Biochemist: A tryptophan sits on a helix at the edge of this site, with charged side chains for neighbours. The target is a toprim domain-containing protein from Sphingomonadales, possibly just one domain of it, and the binder is an antibody Fv.

The target sequence is: MFSPAEGRLGLAEGIESAMSAYALTGIPTWATLGNERFGLVAIPESVSDLHLFVDHDSGGDPAAERGRDSYLREGRLIQVRRPNSRGTDWNDELQSWLRRKACR

The starting Fv is: VH: QVQLQQPGAELVKPGASVKLSCKASGYTYTHYSMNWVKQRPGQGLEWIGNIWNDDGQANYNERFKSKATLTVDTSSSTAYMQLSSLTSDDSAVYYCARSDYFDSDEYYWGQGTLVTVSA VL: EIVMTQAAPSVPVTPGESVSISCRSSKSLLLTPGYTDLYWFLQRPGQSPQLLIYRASTRASGVPDRFSGSGSGTAFTLRISRVEAEDVGVYYCLQTRSPRNTFGAGTKLELK

Predicted starting complex, target first:
Amino acid sequence: MFSPAEGRLGLAEGIESAMSAYALTGIPTWATLGNERFGLVAIPESVSDLHLFVDHDSGGDPAAERGRDSYLREGRLIQVRRPNSRGTDWNDELQSWLRRKACR
Amino acid sequence: QVQLQQPGAELVKPGASVKLSCKASGYTYTHYSMNWVKQRPGQGLEWIGNIWNDDGQANYNERFKSKATLTVDTSSSTAYMQLSSLTSDDSAVYYCARSDYFDSDEYYWGQGTLVTVSA
Amino acid sequence: EIVMTQAAPSVPVTPGESVSISCRSSKSLLLTPGYTDLYWFLQRPGQSPQLLIYRASTRASGVPDRFSGSGSGTAFTLRISRVEAEDVGVYYCLQTRSPRNTFGAGTKLELK
Repeated sequence: MFSPAEGRLGLAEGIESAMSAYALTGIPTWATLGNERFGLVAIPESVSDLHLFVDHDSGGDPAAERGRDSYLREGRLIQVRRPNSRGTDWNDELQSWLRRKACR
Repeated sequence: QVQLQQPGAELVKPGASVKLSCKASGYTYTHYSMNWVKQRPGQGLEWIGNIWNDDGQANYNERFKSKATLTVDTSSSTAYMQLSSLTSDDSAVYYCARSDYFDSDEYYWGQGTLVTVSA
Repeated sequence: EIVMTQAAPSVPVTPGESVSISCRSSKSLLLTPGYTDLYWFLQRPGQSPQLLIYRASTRASGVPDRFSGSGSGTAFTLRISRVEAEDVGVYYCLQTRSPRNTFGAGTKLELK
């Protein structure tokens, strides 16, 4: 089980997206295993810097809002991150980043 | 290459406000924060705050929370910092600096704007 | 708040010699393996700061290999071998481990 890195944690919908967000950022990232579970998965009280890695699509915006509403607590920052291009997920973002790095 | 354009100087009166701009040009990837940094003559760098371009969230140094307001206009690739209730202590060079969310080696600085608060 | 301490406000050096500049953080800057949120910048006289080192030990593009960074979670060192005149300026560490970033006070490198 991966622990939050000193109060920082990511949250993504699927395992692939969680792994991709981790690879891109180094932020430990949990998977909700379902869009509607954004806002339902329990987040430890020790998490003061929460990153919501949502897909850039019609499902991602409601998930971000649920997460902001449900996970709000005193002393916690909630940051929402979307892949660059509409219609993409975090694995797409990782692949794009890897292609850019390979060209160097 | 990313370039950050700031006005060279602003002369303002005590008690007034000023809005500083930072326009990005060149190729810019979309996942970044714009940082604002204060430097008084002969002094070190003070981090004021940053604003993320994708969700508009701003983070502030507590000492600047009532002094600075950060905004971004993504359509024009321009970040803004408004400084309010100016005093002589606000006279400084103010830099913008762009940091990338994924690529830690993507950290670029503007030329700075010299703000002089004088009666 | 994470406090960044650069204990030496200035360091005199003779051209051609090596120097080390220290920076300490009040909390660990290690996020996960390979991700330490520590930067080094150089500000030459009359110029904007420029990036030298990111992730504590990785040189930015175009930075000469005589610059190297090292460190563990709270203690960091910037080493400059064979110091040149163009290395004169103020060196700052910056932590980004917290959403509220913090600079060290700076260490001025002076040639004797």

How should I read what follows?

Structural biologist: Every structure and every effect on binding is computed from modelled interfaces, not measured. HC and LC mark the binder's heavy and light chains, and residues without either label are the target's. Numbering runs sequentially along each chain, not by an antibody scheme. Each mutant is compared with the current lead, initially the starting Fv.

Biochemist: What does LC S98R do in CDR-L3?

Structural biologist: It is predicted to be harmless, with no gain, so the serine stays. That serine only grazes target R8, while the longer arginine reaches S48 for a hydrogen bond. Elsewhere, HC D105 gains a salt bridge with R104, and HC Y29 loses its contacts with N84 and E93. These changes may simply cancel.

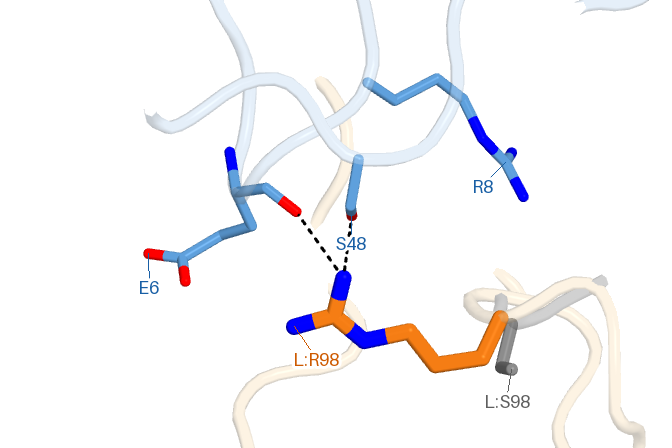
LC S98R, with the old side chain in gray, the new one in orange, and target E6, R8 and S48 in blue. The close-ups each come from a single predicted structure, whose polar contacts are dashed; some don't hold up in repeat predictions, and the text doesn't count them.

Biochemist: And HC D55Q, in CDR-H2?

Structural biologist: That mutation is predicted to be harmful and is dropped. The aspartate forms salt bridges with target R68 and R81 and a hydrogen bond to the V80 backbone. The glutamine cannot be placed reliably, so its contacts are unknown, but losing a negative charge beside arginines is a plausible cost.

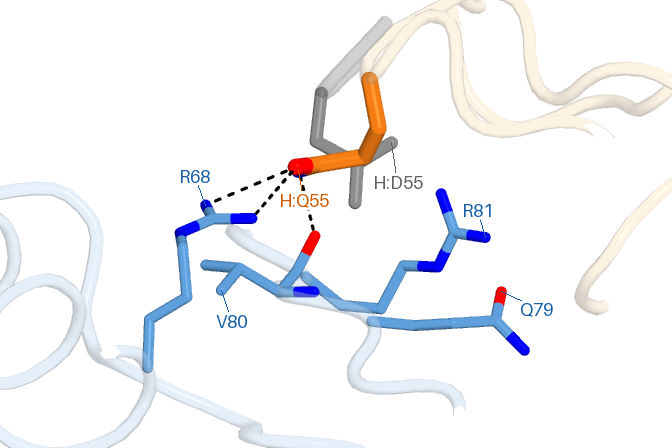
HC D55Q with target R68, Q79, V80 and R81.

Biochemist: How does HC F102A fare in CDR-H3?

Structural biologist: It is predicted to be harmful, so the current lead is unchanged. The phenyl ring rests against target L24, T25, W90 and E93, whereas alanine makes only glancing contact with L24 and W97. A methyl group probably leaves this largely nonpolar patch between helices uncovered.

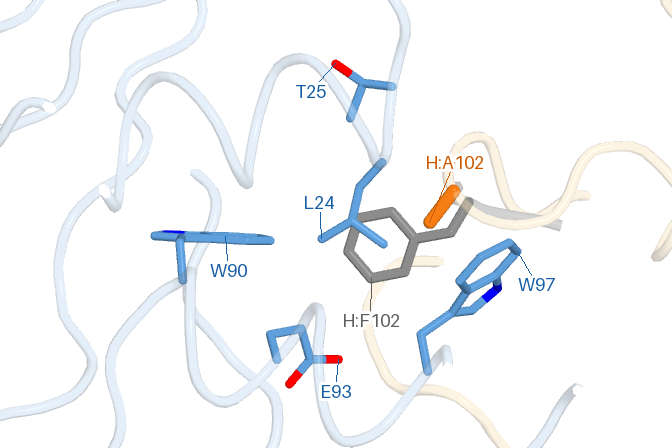
HC F102A with target L24, T25, W90, E93 and W97.

Biochemist: What about LC T96N in CDR-L3?

Structural biologist: The prediction is neutral, and the mutation is not kept. Threonine scarcely reaches target R8. The asparagine residue hydrogen-bonds to R8, but through its backbone, which suggests that neither side chain contributes much directly.

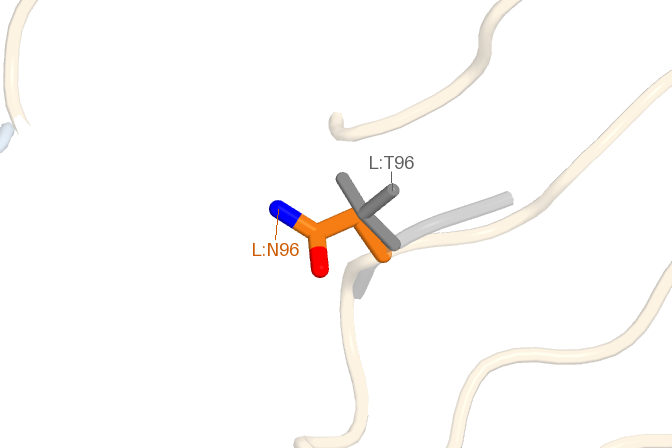
LC T96N, with no target residue near enough to be drawn.

Biochemist: In the same loop, what comes of LC P99L?

Structural biologist: It is predicted to be harmless but no improvement, so proline remains. Both side chains lie against target D49 and L77, and either seems able to supply that modest packing. HC Q57 gains a hydrogen bond to the I78 backbone, while those from HC Y29 to E93 and HC D55 to V80 disappear.

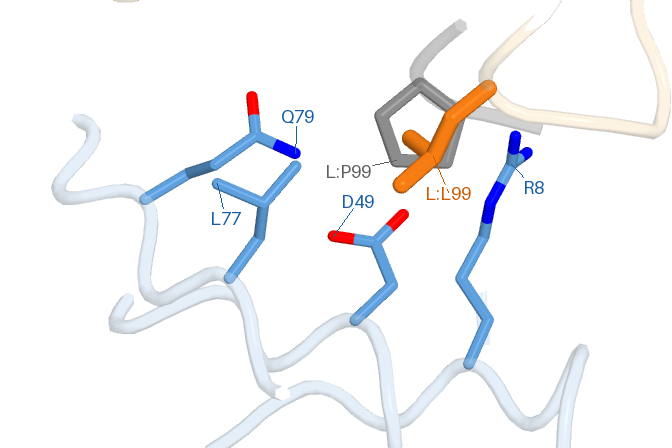
LC P99L with target R8, D49, L77 and Q79.

Biochemist: Back in CDR-H2, what happens with HC W52N?

Structural biologist: The predicted effect is harmful, and tryptophan is retained. Its indole lies against target R81 and hydrogen-bonds to Q79. The asparagine's position is too uncertain to describe. I would infer that a small amide cannot replace the broad aromatic face, a favorable partner for arginine.

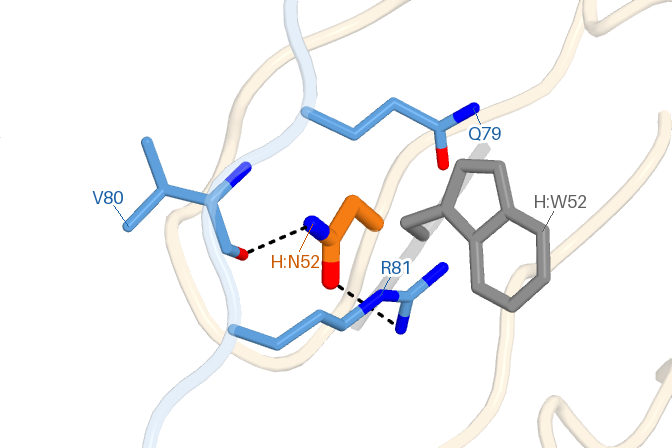
HC W52N with target Q79, V80 and R81.

Biochemist: And HC H31N, in CDR-H1?

Structural biologist: This is predicted to be very helpful, and the mutant becomes the current lead. Histidine hydrogen-bonds to the backbone of target R82 and N84 and touches P83. Asparagine keeps only the R82 bond, while the neighbouring HC T30 backbone gains one to N84. HC W52 loses its bond to Q79, and HC D55 lets go of V80 and R81. A smaller polar residue may fit this target loop more comfortably, but the contacts do not explain so large a gain.

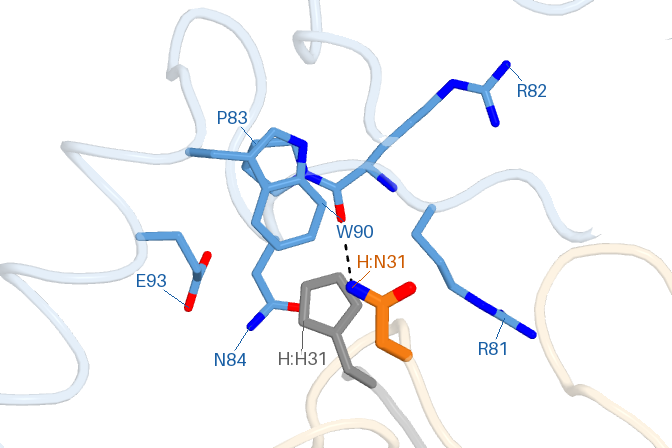
HC H31N with target R81, R82, P83 and N84.

Biochemist: With that asparagine in place, what does LC T32S do in CDR-L1?

Structural biologist: It is predicted to be harmless, without enough benefit to be adopted. Threonine sits against target Y22, G26 and P28 and hydrogen-bonds to the G26 backbone. Serine preserves that bond and the Y22 contact, so the extra packing from threonine's methyl group appears dispensable.

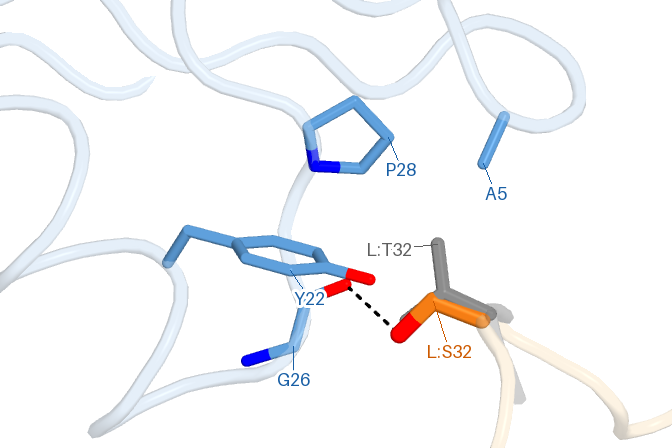
LC T32S with target A5, Y22, G26 and P28.

Biochemist: What is the result for HC Y101S in CDR-H3?

Structural biologist: It is predicted to be severely harmful and is discarded. Tyrosine nestles among target T25, H51, F53 and R81, with a hydrogen bond to H51. Serine only brushes T25 and R81, and the adjacent HC F102 loses its packing against W97. The short side chain probably leaves a gap where the target's helix meets its strands.

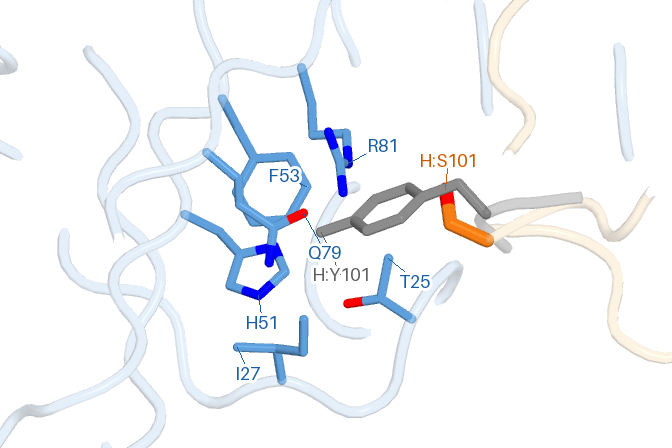
HC Y101S with target T25, H51, F53 and R81.

Biochemist: How about LC Y35H in CDR-L1?

Structural biologist: A strongly harmful effect is predicted, so tyrosine stays. It covers target T25 and G26 and hydrogen-bonds to the A23 backbone. Histidine covers the same residues but bonds to their backbone instead of that of A23. CDR-H3 also changes: HC Y101 loses H51 and gains W90, and HC F102 loses E93. Tyrosine's longer reach may seat the binder better on this helix end, though the mutant gains other contacts and the size of the penalty is hard to explain.

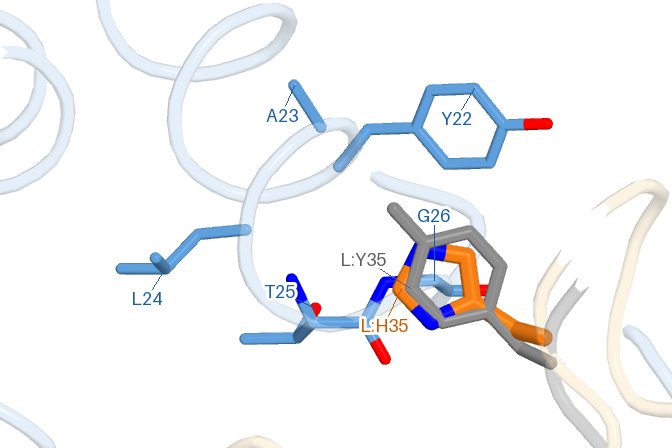
LC Y35H with target A23, L24, T25 and G26.

Biochemist: Returning to CDR-H3, what does HC Y101I give?

Structural biologist: It is predicted to be harmful, though less so than serine, and is not carried forward. Isoleucine still meets target T25, F53 and R81 but loses H51, and HC D103 loses its salt bridge with K101. Its nonpolar bulk seems to replace part of what the ring provides.

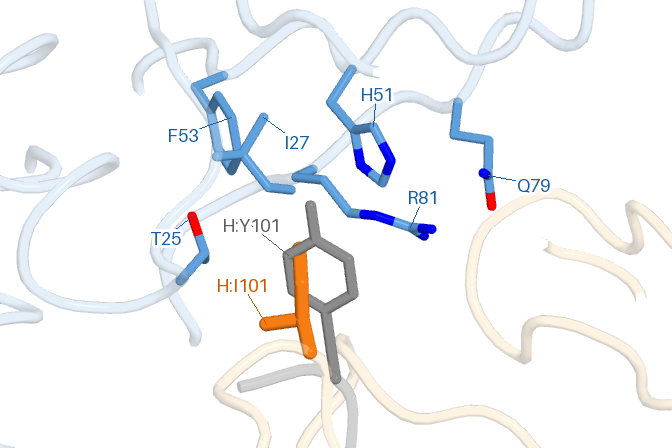
HC Y101I with target T25, H51, F53 and R81.

Biochemist: And HC Y101L?

Structural biologist: Leucine is predicted to be harmless, about level with tyrosine, which the current lead keeps. It contacts target T25 and R81 but neither H51 nor F53, so the H51 hydrogen bond looks unnecessary and cannot alone explain the isoleucine result. HC D55 also regains its bond to the V80 backbone, which may compensate. Taken together, the variants suggest that this position needs bulk of a suitable shape. Serine is too small, and isoleucine's branch near the backbone may fit awkwardly.

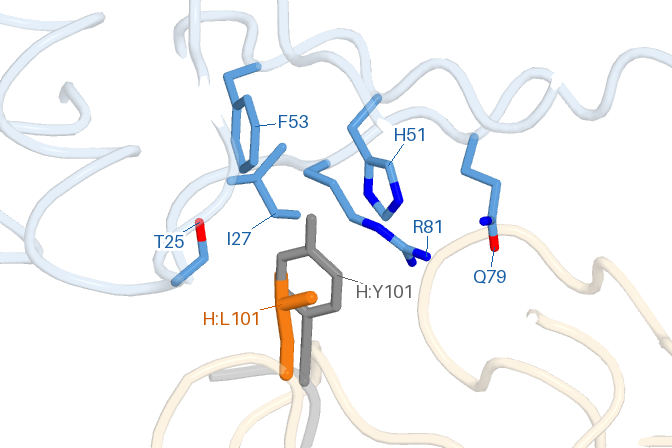
HC Y101L with target T25, H51, F53 and R81.

Biochemist: What happens with HC Y29S in CDR-H1?

Structural biologist: The mutation is predicted to be helpful, and it joins HC H31N in the current lead. Tyrosine leans on target N84 and R100 and hydrogen-bonds to R100, while serine hardly touches N84. Elsewhere, HC N31 gains a hydrogen bond to R81, HC W52 packs against Q79, and HC F102 trades packing against W97 for a backbone hydrogen bond to it. HC T30 loses its bonds to N84. Serine's own contacts do not explain the gain, but removing the ring may let the nearby loops settle better.

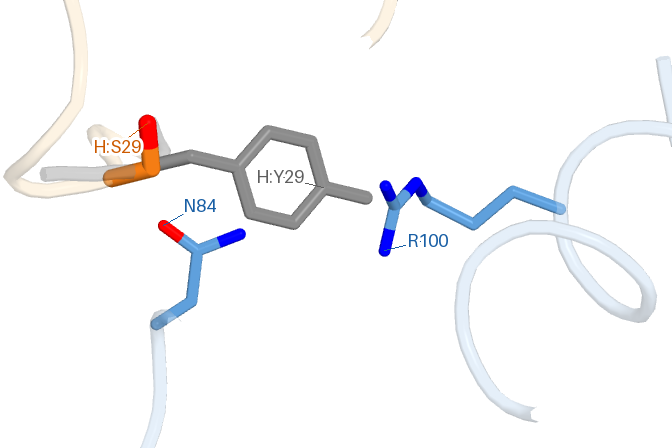
HC Y29S with target N84 and R100.

Biochemist: What about HC F102Y in CDR-H3?

Structural biologist: It is predicted to be helpful and is added to the current lead. Like phenylalanine, tyrosine fits against target L24, T25, W90 and E93. It gives up the N84 contact and the backbone bond to W97, but packs against W97 and hydrogen-bonds to E93 and R100. The hydroxyl probably suits the charged rim of this patch while the ring still covers its centre. Other changes may matter too: LC R55 bonds to the L24 backbone and LC S61 to R104, while HC D103 loses a salt bridge with R100.

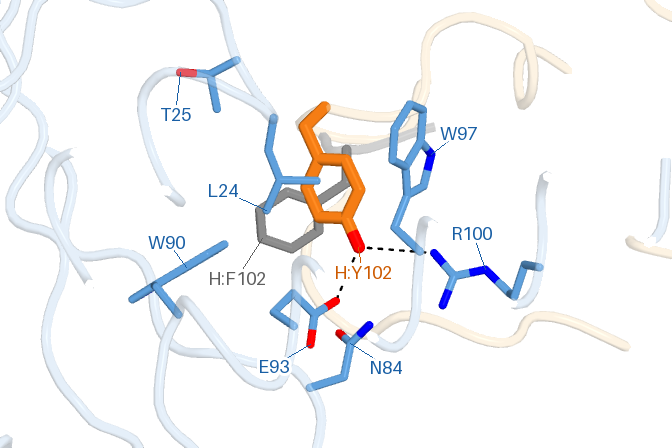
HC F102Y with target L24, T25, W90, E93, W97 and R100.

Biochemist: And HC Y102S at that same position?

Structural biologist: Serine is predicted to be very harmful, so tyrosine is kept. Of the ring's packing partners only target L24 remains, and the hydrogen bonds to E93 and R100 vanish. HC D103 recovers its salt bridge with R100, but that does not make up the loss. As with alanine, the likely problem is an uncovered patch, and serine's hydroxyl apparently cannot reach the rim.

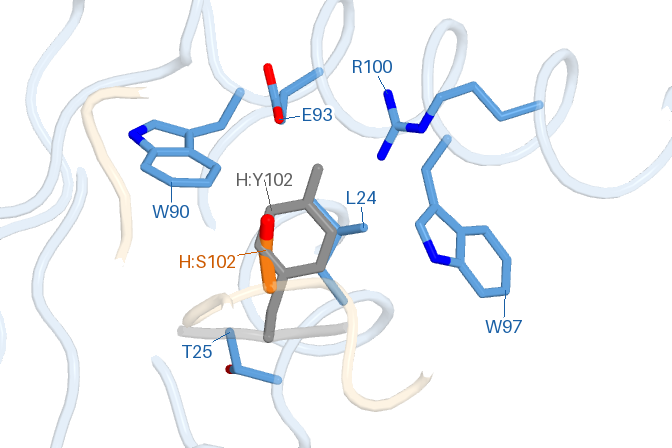
HC Y102S with target L24, T25, W90, E93, W97 and R100.

Biochemist: Which design comes out best overall?

Structural biologist: The one carrying HC Y29S, HC H31N and HC F102Y, with the light chain unchanged. It is predicted to be far better than the starting Fv, and its interface is modelled with confidence.

Its sequence is: VH: QVQLQQPGAELVKPGASVKLSCKASGYTSTNYSMNWVKQRPGQGLEWIGNIWNDDGQANYNERFKSKATLTVDTSSSTAYMQLSSLTSDDSAVYYCARSDYYDSDEYYWGQGTLVTVSA VL: EIVMTQAAPSVPVTPGESVSISCRSSKSLLLTPGYTDLYWFLQRPGQSPQLLIYRASTRASGVPDRFSGSGSGTAFTLRISRVEAEDVGVYYCLQTRSPRNTFGAGTKLELK

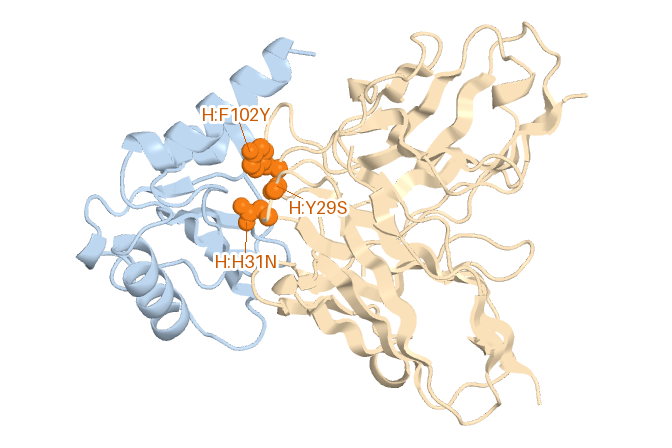
The whole final complex, with the target in pale blue, the binder in pale orange, and the side chains of HC S29, HC N31 and HC Y102 as orange spheres.

Biochemist: So what does this target want from a binder?

Structural biologist: The predictions favor large side chains in CDR-H3. At HC 102 they prefer an aromatic ring over target L24, T25, W90 and W97, with tyrosine the best tried, probably because it also reaches E93 and R100. At HC 101 they accept tyrosine or leucine against T25 and R81. Alongside, they favor tyrosine at LC 35, reaching the A23 backbone.

Around target R81, they favor tryptophan at HC 52 and aspartate at HC 55. Both were tested only in the starting Fv, and in the final design the R81 salt bridge comes from HC D54. That residue is untested, as are the other acidic partners: HC D103 for K101, HC D105 for R104 and LC D37 for R8. Near the target loop from R82 to N84, smaller polar residues are preferred, namely asparagine at HC 31 and serine at HC 29, which hydrogen-bonds to N84 in the final model.

LC 32, 96, 98 and 99 each tolerate the mutation tried, without benefit. The predictions argue against small residues at HC 101 or HC 102, isoleucine at HC 101, histidine at LC 35, asparagine at HC 52 and glutamine at HC 55.